# Reading an antibody interface against a DUF4160 protein

The target is a bacterial DUF4160 domain-containing protein, and the binder is an antibody Fv, the paired variable domains of a heavy and a light chain. All structures and outcomes here are computed by a structure prediction model rather than measured, so real binding may differ.

Target sequence: MVQISWFYGIKISMFYDEHLPPHFHVEYGEYHAIVDIQKAVIIKGQLPKKQASLVIAWTFLHQDELMDNWHNAYHKKELFKIDPLR

Starting design: VH: EVQLVESGGGLVQPGGSLRLSCAASGFYLSFKFMNWVRQAPGKGLEWVGEIKVFGGDVTTHYAESVKGRFTISRDDSKNSLYLQMNSLKTEDTAVYYCARSEFVVGNYGLVLVGLDPWGQGTTVTVSS VL: DIVMTQTPLSLSVTPGQPASISCKSSQSLVDDDGNTYLNWVLQKPGQSPQRLIYEVSNRASGVPDRFSGSGSGTDFTLKISRVEAEDVGVYYCMQTLGPPTFGQGTKLEIK

A model of the two together, with the target as the first chain:
């Protein structure tokens, strides 16, 4: 598991060799969620409403980079950091 | 590098049809909200329509002046956007641009902050 | 449709002098969250439009600091503190609260 971004206490991580669909993991305090990259929606777990909105907006802004990192993870290549929300 | 290139413009008679293409490079068009904007000779910019994707759902919207005559579509395998123009009128004579919607994150989600990038445009002339 | 009205439609400015362009909307461009959907676009001669200012006052990447935007609600202003030859072109205000609409454009020329 590699941390690829962090903002406002929200940790964004991606795993190597995971199953489809392309996704990433989110941690915020005790909350955990999985986000579908291509649809930009939470598919498992939950986040508080504000953090969910921020994560979904961040996902939409960075879908291209997130898909590139997913491709890298699938082929066991190094993952790159993605710019946080400001 | 991010780039949009329009093609398919030309001369067509009133009542005719034409299909414009917009090839995207440097980003996945399937994730983006895309727009067509036109500019008649010597005139200002006029938004034509958009194609959006939300949660995997694709929707389109059109300016009243083209609704029912123009159709926006895309082909994700070719990373391309299309504008099908039917029942063309002389008033449709313009340079047609494709442009990508640009967003920032506001207090509670995405805020549309304009169009970036724009293509170079393709010229449509509707004349008898 | 939200109507955008620009004044003046044409400006002729001596190099080094300031320029000011007004844009008025037919309704407030502020949403329920306090975001203001007013943007400025520049089209230089023979070129495609390019983003200049977004959210009233934020300069797009690469835009010189002599460009500034201000305003609120329905009344907005673009200012160029010292006009340079490269600033010639047509300036459009554009709203993105609803389906995008543009002002008529303001042609800036050097005299």
């Amino acid at each position: 598991m590699v941390q690829i971004s962090w903002f406002y206490g929200i940790k964004i991580s991606m795993f190597y060799d995971e199953h489809l669909p392309p996704h990433f993991h989110v941690e915020y305090g005790e909350y955990h969620a999985i986000v579908d990259i291509q649809k930009a929606v939470i598919i498992k777990g939950q986040l508080p409403k504000k953090q969910a909105s921020l994560v979904i907006a961040w996902t939409f802004l960075h879908q291209d980079e997130l898909m590139d990192n997913w491709h890298n993870a699938y082929h066991k290549k190094e993952l790159f950091k993605i710019d946080p929300l400001r | 590098e991010v780039q949009l290139v329009e093609s398919g413009g030309g001369l067509v008679q009133p009542g005719g049809s034409l299909r414009l293409s917009c090839a995207a490079s440097g980003f996945y068009l399937s994730f983006k909200f895309m727009n067509w904007v036109r500019q008649a000779p010597g005139k200002g910019l006029e938004w034509v329509g958009e194609i959006k994707v939300f949660g995997g759902d694709v929707t389109t919207h059109y300016a009243e002046s083209v609704k029912g005559r123009f159709t926006i579509s895309r082909d994700d395998s070719k990373n391309s956007l299309y504008l099908q123009m039917n029942s063309l009128k002389t008033e449709d004579t313009a340079v047609y641009y494709c442009a990508r919607s640009e967003f920032v994150v506001g207090n509670y989600g995405l805020v549309l902050v304009g169009l970036d990038p724009w293509g170079q445009g393709t010229t449509v002339t509707v004349s008898s | 449709d939200i109507v955008m009205t620009q004044t003046p439609l044409s400006l002729s400015v001596t190099p080094g002098q300031p320029a000011s362009i007004s844009c008025k909307s037919s309704q407030s461009l502020v949403d329920d969250d306090g975001n203001t959907y007013l943007n400025w676009v520049l089209q230089k001669p023979g070129q495609s439009p390019q983003r200049l200012i977004y959210e009233v006052s934020n300069r797009a990447s690469g835009v010189p600091d002599r460009f500034s935007g201000s305003g609120s609600g329905t009344d907005f202003t673009l200012k160029i503190s010292r006009v340079e030859a490269e600033d010639v072109g047509v300036y459009y205000c554009m709203q993105t609260l609803g389906p995008p609409t543009f002002g008529q454009g303001t042609k800036l020329e050097i005299k």

Residues are numbered sequentially along each chain, without a standard antibody scheme. The starting design sits mainly on a helical stretch of the target, using two heavy-chain loops, CDR-H1 and CDR-H3. Heavy-chain Phe33, Phe103, Val105 and Leu110 cover a hydrophobic patch made of target Ala57, Phe60, Leu61 and Leu85. Next to it, heavy-chain Tyr28, Phe31 and Lys32 meet a more polar surface that includes target Asp64 and Asp68. This is the first working design, the reference that is kept until another outperforms it.

## 1. Heavy-chain Lys32→Pro

Proline replaces a CDR-H1 lysine that forms a salt bridge with target Asp64. Predicted binding is much weaker, and the model cannot place the antibody reliably. Proline removes the charge, but it also restricts the backbone, which may distort the loop. The lysine stays.

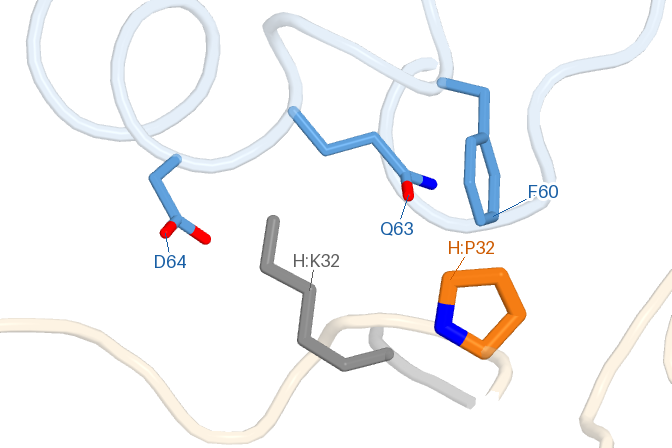
Heavy-chain Lys32→Pro laid onto the earlier pose near target Phe60, Gln63 and Asp64, with the old side chain gray, the new one orange and target residues blue. Each close-up shows one of several predicted models, with close polar atoms joined by dashes; the text follows the consensus of the predictions, so the two can differ.

## 2. Heavy-chain Phe103→Leu

In CDR-H3, Phe103 rests against target Phe60. The design with leucine here underperforms in silico and is dropped. It has no dependable pose to inspect, but since leucine is still hydrophobic, the size or flat face of the ring probably matters.

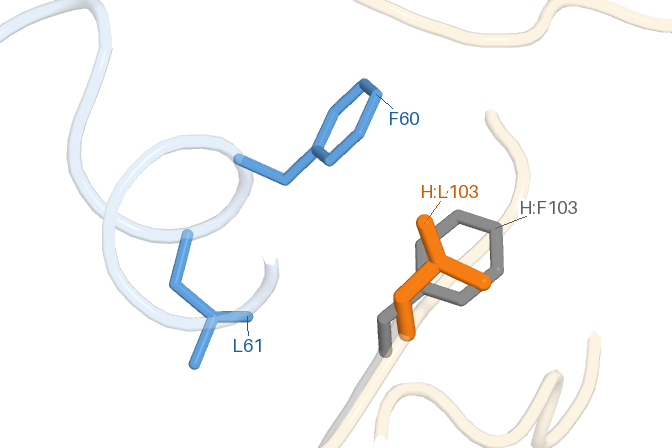
Heavy-chain Phe103→Leu beside target Phe60 and Leu61.

## 3. Heavy-chain Phe103→Ile

The same partner of target Phe60 now becomes isoleucine. This is expected to hurt badly, and the docking becomes uncertain. Isoleucine lacks the ring and also branches right next to the backbone, which could make it a more awkward fit than leucine.

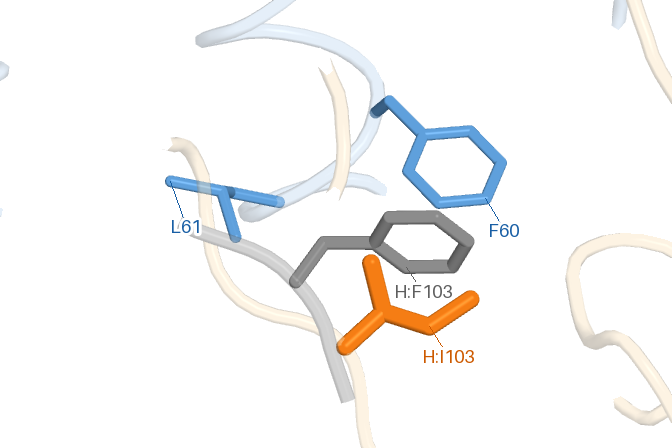
Heavy-chain Phe103→Ile with target Phe60 and Leu61.

## 4. Heavy-chain Phe103→Tyr

Tyrosine keeps the ring that meets target Phe60 and adds a hydroxyl. Predicted binding is weaker, with no well-defined complex. An aromatic ring alone therefore seems insufficient: the polar tip may be crowded, or buried without a hydrogen-bond partner.

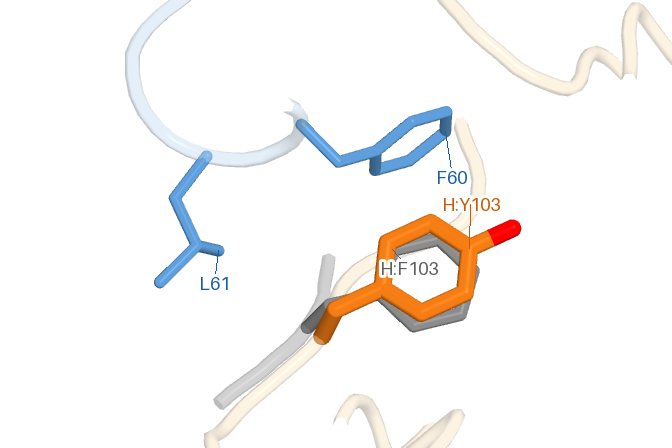
Heavy-chain Phe103→Tyr near target Phe60 and Leu61.

## 5. Heavy-chain Gly56→Lys

Gly56 in CDR-H2 only grazes target Lys39. A lysine in its place is predicted to be damaging and leaves the antibody's position in doubt. The two positive charges may repel, or the loop may need glycine's flexibility. The working design is unchanged.

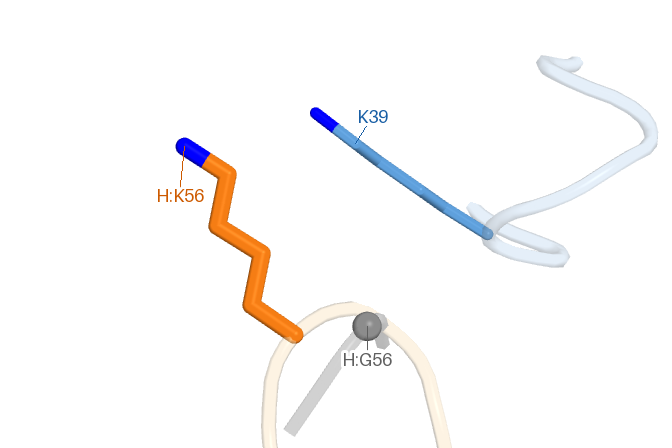
Heavy-chain Gly56→Lys next to target Lys39.

## 6. Heavy-chain Leu110→Val

This mutation shortens a CDR-H3 side chain lying against target Ala57, Phe60 and Leu61. It is predicted to be tolerated but brings no gain, so leucine stays. Valine loses target Leu61 while keeping Ala57 and Phe60, which appears to be enough hydrophobic contact.

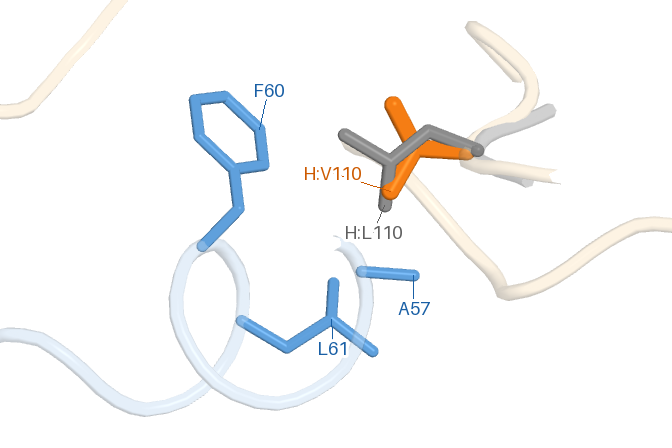
Heavy-chain Leu110→Val with target Ala57, Phe60 and Leu61.

## 7. Heavy-chain Phe103→Arg

Arginine takes the place of the ring against target Phe60. The design underperforms by a wide margin in silico, and no trustworthy pose emerges. A charge is likely costly to bury on this patch. Phenylalanine, both flat and nonpolar, is retained.

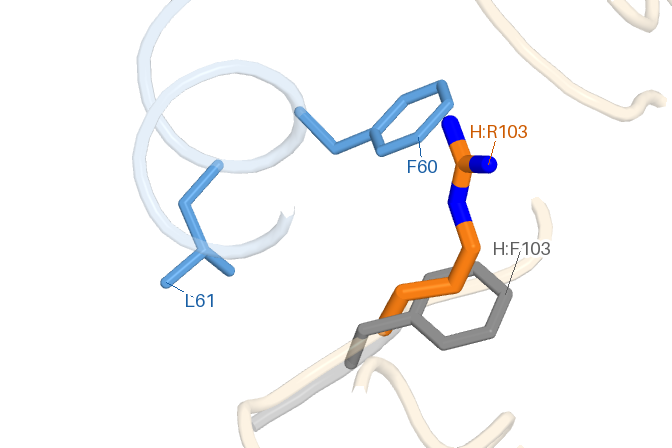
Heavy-chain Phe103→Arg beside target Phe60 and Leu61.

## 8. Heavy-chain Tyr28→Arg, Val53→Ser and Gly55→Gln

In CDR-H1, Tyr28 leans on target Asp64, hydrogen-bonds to it through its own backbone, and also hydrogen-bonds to target Asp68. In CDR-H2, Val53 has no stable contact, while Gly55 skims target Lys39 and Val41. With all three mutations, predicted binding is stronger, and this becomes the working design.

Heavy-chain Arg28 keeps the backbone bond and packing and forms salt bridges with both aspartates, while heavy-chain Lys32 loses its bridge. Heavy-chain Gln55 hydrogen-bonds to the target backbone at Lys39 and Ala40 and lies against Val41. Target Phe60 gains packing from heavy-chain Phe54 and a light touch from heavy-chain Ser53. Charge pairing and the new CDR-H2 contacts are both plausible causes, but no single mutation can take the credit.

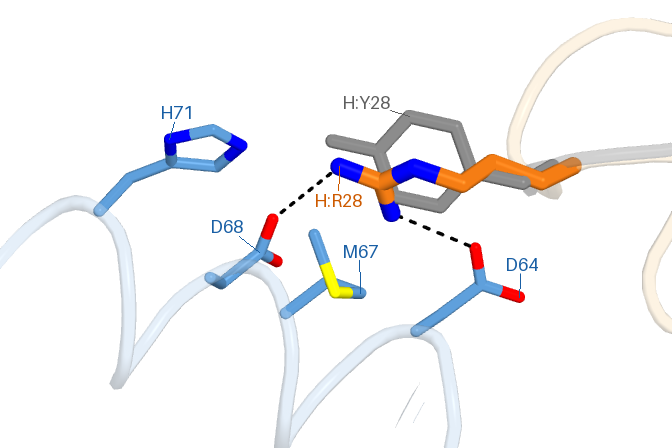
Heavy-chain Tyr28→Arg among target Asp64, Met67, Asp68 and His71.

## 9. Light-chain Gly98→Ser

Serine replaces a CDR-L3 glycine that makes no lasting contact with the target. Predicted binding is about the same, and the mutation is not adopted. Serine does not engage the target either, which likely explains the indifference.

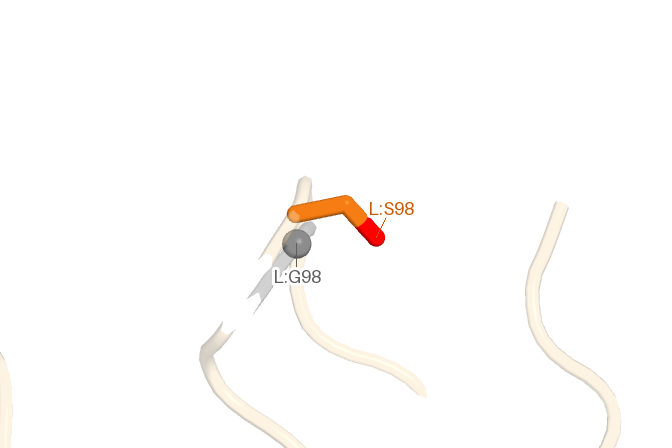
Light-chain Gly98→Ser, with no target residue close enough to draw.

## 10. Heavy-chain Gly109→Trp

Gly109 in CDR-H3 just brushes target Ser53 and Ala57. With tryptophan here, the design outperforms the working design in silico and replaces it. The large ring settles against target Ser53, Ile56 and Ala57, probably burying helix surface that glycine leaves uncovered.

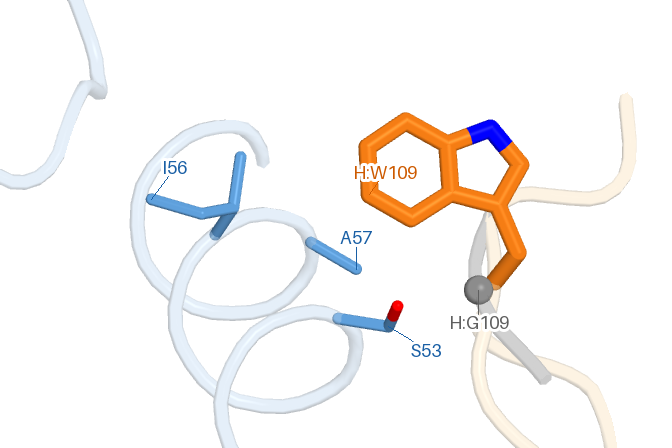
Heavy-chain Gly109→Trp with target Ser53, Ile56 and Ala57.

## 11. Heavy-chain Val104→Thr

Val104 sits between two contacting CDR-H3 residues but has no steady contact itself. Swapping it for the similarly shaped threonine is expected to neither help nor hurt. Threonine also stays clear of the target, so its added polarity seems to matter little. Valine is kept.

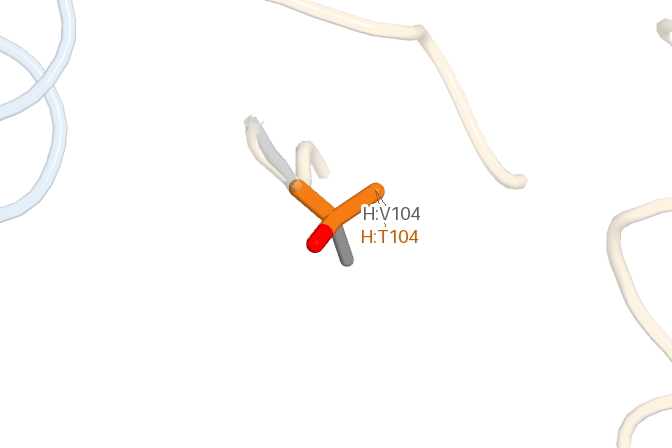
Heavy-chain Val104→Thr, with no target residue in drawing range.

## 12. Heavy-chain Ser53→Pro, Asp57→Glu and Trp109→Gly

In CDR-H2, Ser53 lightly touches target Phe60 and Asp57 has no regular partner, while CDR-H3 Trp109 covers target Ser53, Ile56 and Ala57. Together the mutations are predicted to be severely damaging, and they are discarded. The model finds no convincing pose. Losing the tryptophan's packing probably contributes, and proline may strain CDR-H2, but the effects cannot be separated.

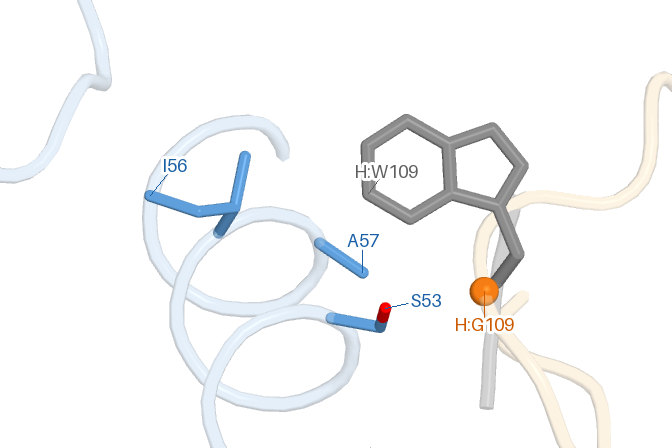
Heavy-chain Trp109→Gly near target Ser53, Ile56 and Ala57.

## 13. Heavy-chain Arg28→Tyr, Ser53→Val and Trp109→Gly

These mutations restore starting residues. They replace the arginine bridging target Asp64 and Asp68, the serine grazing target Phe60, and the tryptophan on target Ser53, Ile56 and Ala57. Predicted binding is weaker, so the working design stands.

Heavy-chain Tyr28 offers target Asp68 a hydrogen bond in place of the salt bridges, though heavy-chain Lys32 regains its bridge to target Asp64. The valine and glycine only skim target Phe60 and Ala57, respectively. Given design 10, the missing tryptophan could explain the drop, which leaves the arginine's own contribution open.

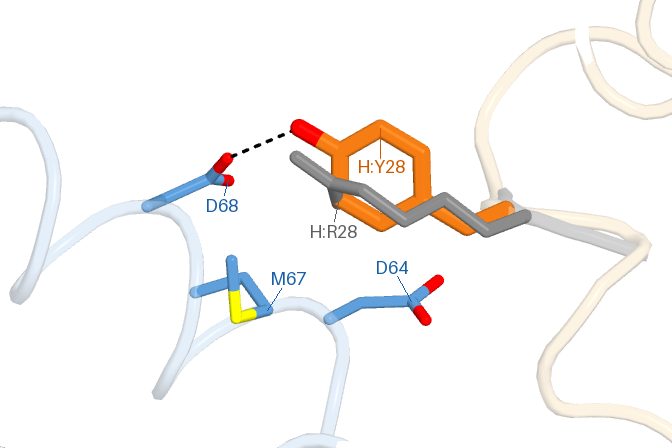
Heavy-chain Arg28→Tyr beside target Asp64, Met67 and Asp68.

## 14. Light-chain Thr96→Val

Thr96 in CDR-L3 has no consistent contact with the target. Valine is predicted to be tolerated, without enough benefit to be carried forward. It makes no contact either, and although heavy-chain Arg28 picks up a hydrogen bond to the backbone of target Asp64, that has no evident effect.

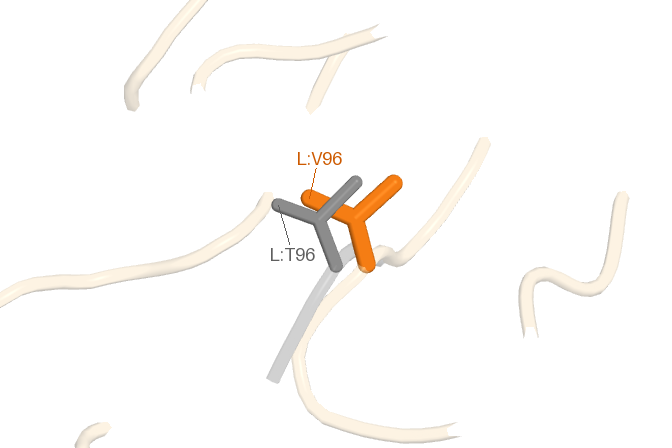
Light-chain Thr96→Val, with no target residue near enough to show.

## 15. Heavy-chain Phe27→Tyr, Phe33→Thr and Leu110→Pro

In CDR-H1, Phe27 just reaches target Asp64 and Phe33 presses on target Phe60. In CDR-H3, Leu110 contacts target Ala57, Phe60 and Leu61. The combination underperforms heavily in silico and is set aside, with no reliable placement. A likely reason is that target Phe60 loses two hydrophobic partners at once, and proline may also reshape CDR-H3.

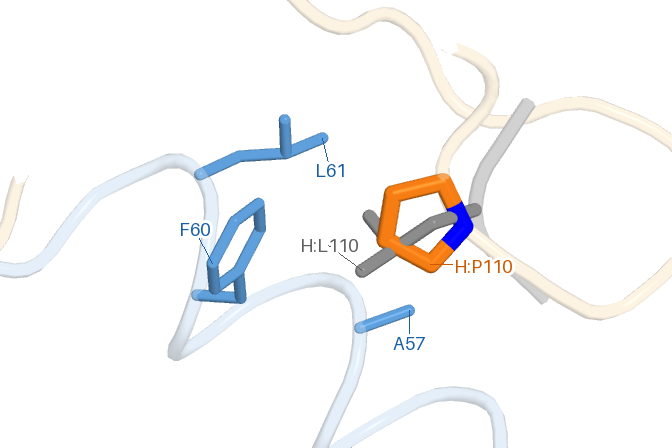
Heavy-chain Leu110→Pro with target Ala57, Phe60 and Leu61.

## 16. Heavy-chain Gly106→Arg

Arginine replaces a CDR-H3 glycine with no stable target contact. The mutation is predicted to be advantageous and joins the working design. The new arginine has no stable contact either. Heavy-chain Arg28 gains a hydrogen bond to the backbone of target Asp64, but that bond also appears in design 14 without benefit, so the contacts do not explain this result.

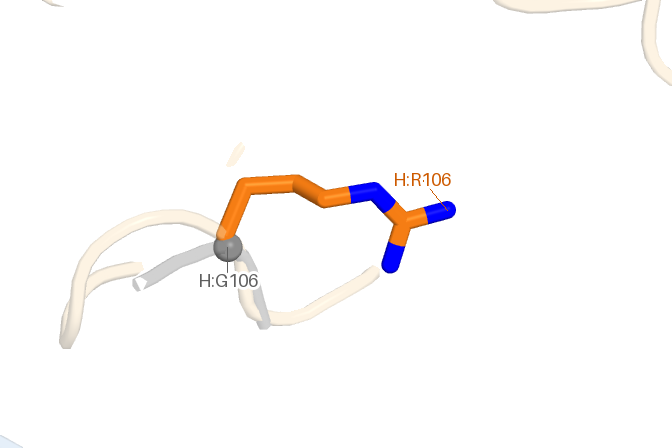
Heavy-chain Gly106→Arg, with no target residue close enough to draw.

## 17. Heavy-chain Phe27→Val

The CDR-H1 ring in marginal contact with target Asp64 becomes a smaller valine. Predicted binding hardly changes, and phenylalanine stays. Valine makes the same faint contact, suggesting that the interface needs little from this side chain. Elsewhere, heavy-chain Lys32 recovers its salt bridge to target Asp64, and heavy-chain Val105 loses its packing against target Ala57.

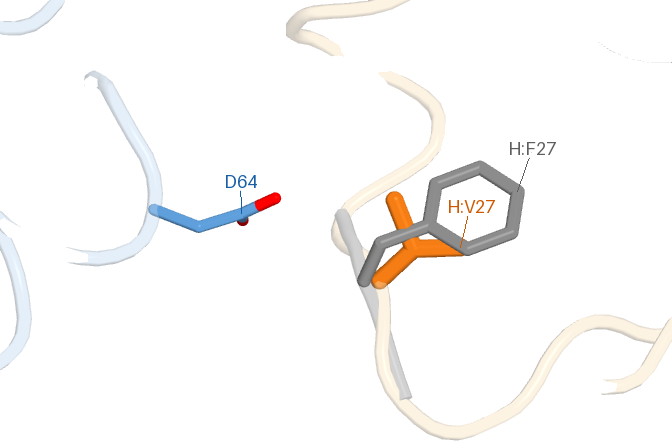
Heavy-chain Phe27→Val next to target Asp64.

## 18. Heavy-chain Phe31→Glu, Phe54→Val and Trp109→Phe

Heavy-chain Phe31 nestles among target Gln38, Gln63, Asp64 and Met67. Heavy-chain Phe54 meets target Phe60, and heavy-chain Trp109 lies on target Ser53, Ile56 and Ala57. Changing all three is expected to hurt greatly, and the design is dropped. The complex is too uncertain to read, but glutamate may be repelled by target Asp64, while the two smaller side chains would cover less surface.

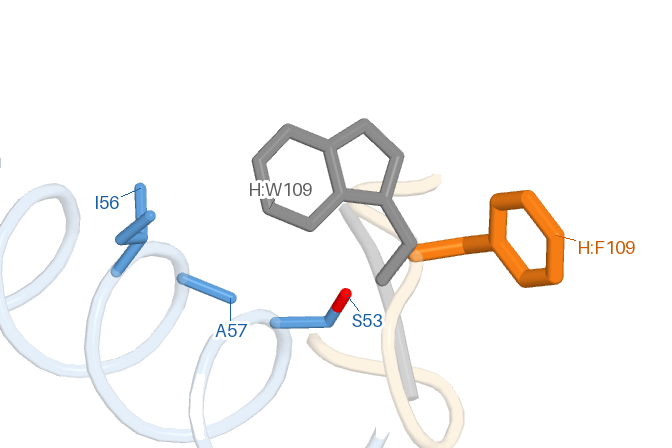
Heavy-chain Trp109→Phe laid onto the earlier pose, with target Ser53, Ile56 and Ala57.

## The final design and what the target wants

The best overall is design 16, which carries heavy-chain Tyr28→Arg, Val53→Ser, Gly55→Gln, Gly106→Arg and Gly109→Trp. Its predicted binding is much stronger than that of the starting design, and its interface is modelled with confidence.

Final design: VH: EVQLVESGGGLVQPGGSLRLSCAASGFRLSFKFMNWVRQAPGKGLEWVGEIKSFQGDVTTHYAESVKGRFTISRDDSKNSLYLQMNSLKTEDTAVYYCARSEFVVRNYWLVLVGLDPWGQGTTVTVSS VL: DIVMTQTPLSLSVTPGQPASISCKSSQSLVDDDGNTYLNWVLQKPGQSPQRLIYEVSNRASGVPDRFSGSGSGTDFTLKISRVEAEDVGVYYCMQTLGPPTFGQGTKLEIK

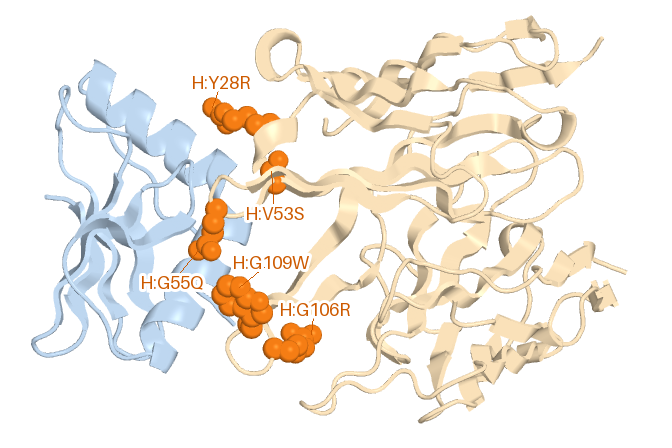
The whole final complex, with the target pale blue, the binder pale orange and side chains that differ from the start as orange spheres.

The predictions favor a hydrophobic cluster around target Phe60, supplied by heavy-chain Phe33, Phe54, Phe103 and Leu110. Heavy-chain position 103 prefers phenylalanine to leucine, isoleucine, tyrosine or arginine, whereas position 110 accepts valine. A large ring is favored over glycine at heavy-chain position 109, facing target Ser53, Ile56 and Ala57. Heavy-chain Val105 extends the packing to target Leu61 and Leu85, and heavy-chain Tyr108 to target Lys50 and Leu54.

On the polar side, the favored design keeps heavy-chain Phe31, sets heavy-chain Arg28 against target Asp64 and Asp68, and hydrogen-bonds heavy-chain Gln55 to the backbone of target Ala40, though these two mutations are supported only as part of a group. Arginine is also favored at heavy-chain position 106, for unclear reasons. The light-chain mutations tried make little difference.

The predictions argue against proline at heavy-chain position 32, lysine at heavy-chain position 56 near target Lys39, and changing several packing residues at once. They favor a binder that keeps nonpolar rings on the target's hydrophobic helix face and offers positive charge to the acidic pair beside it.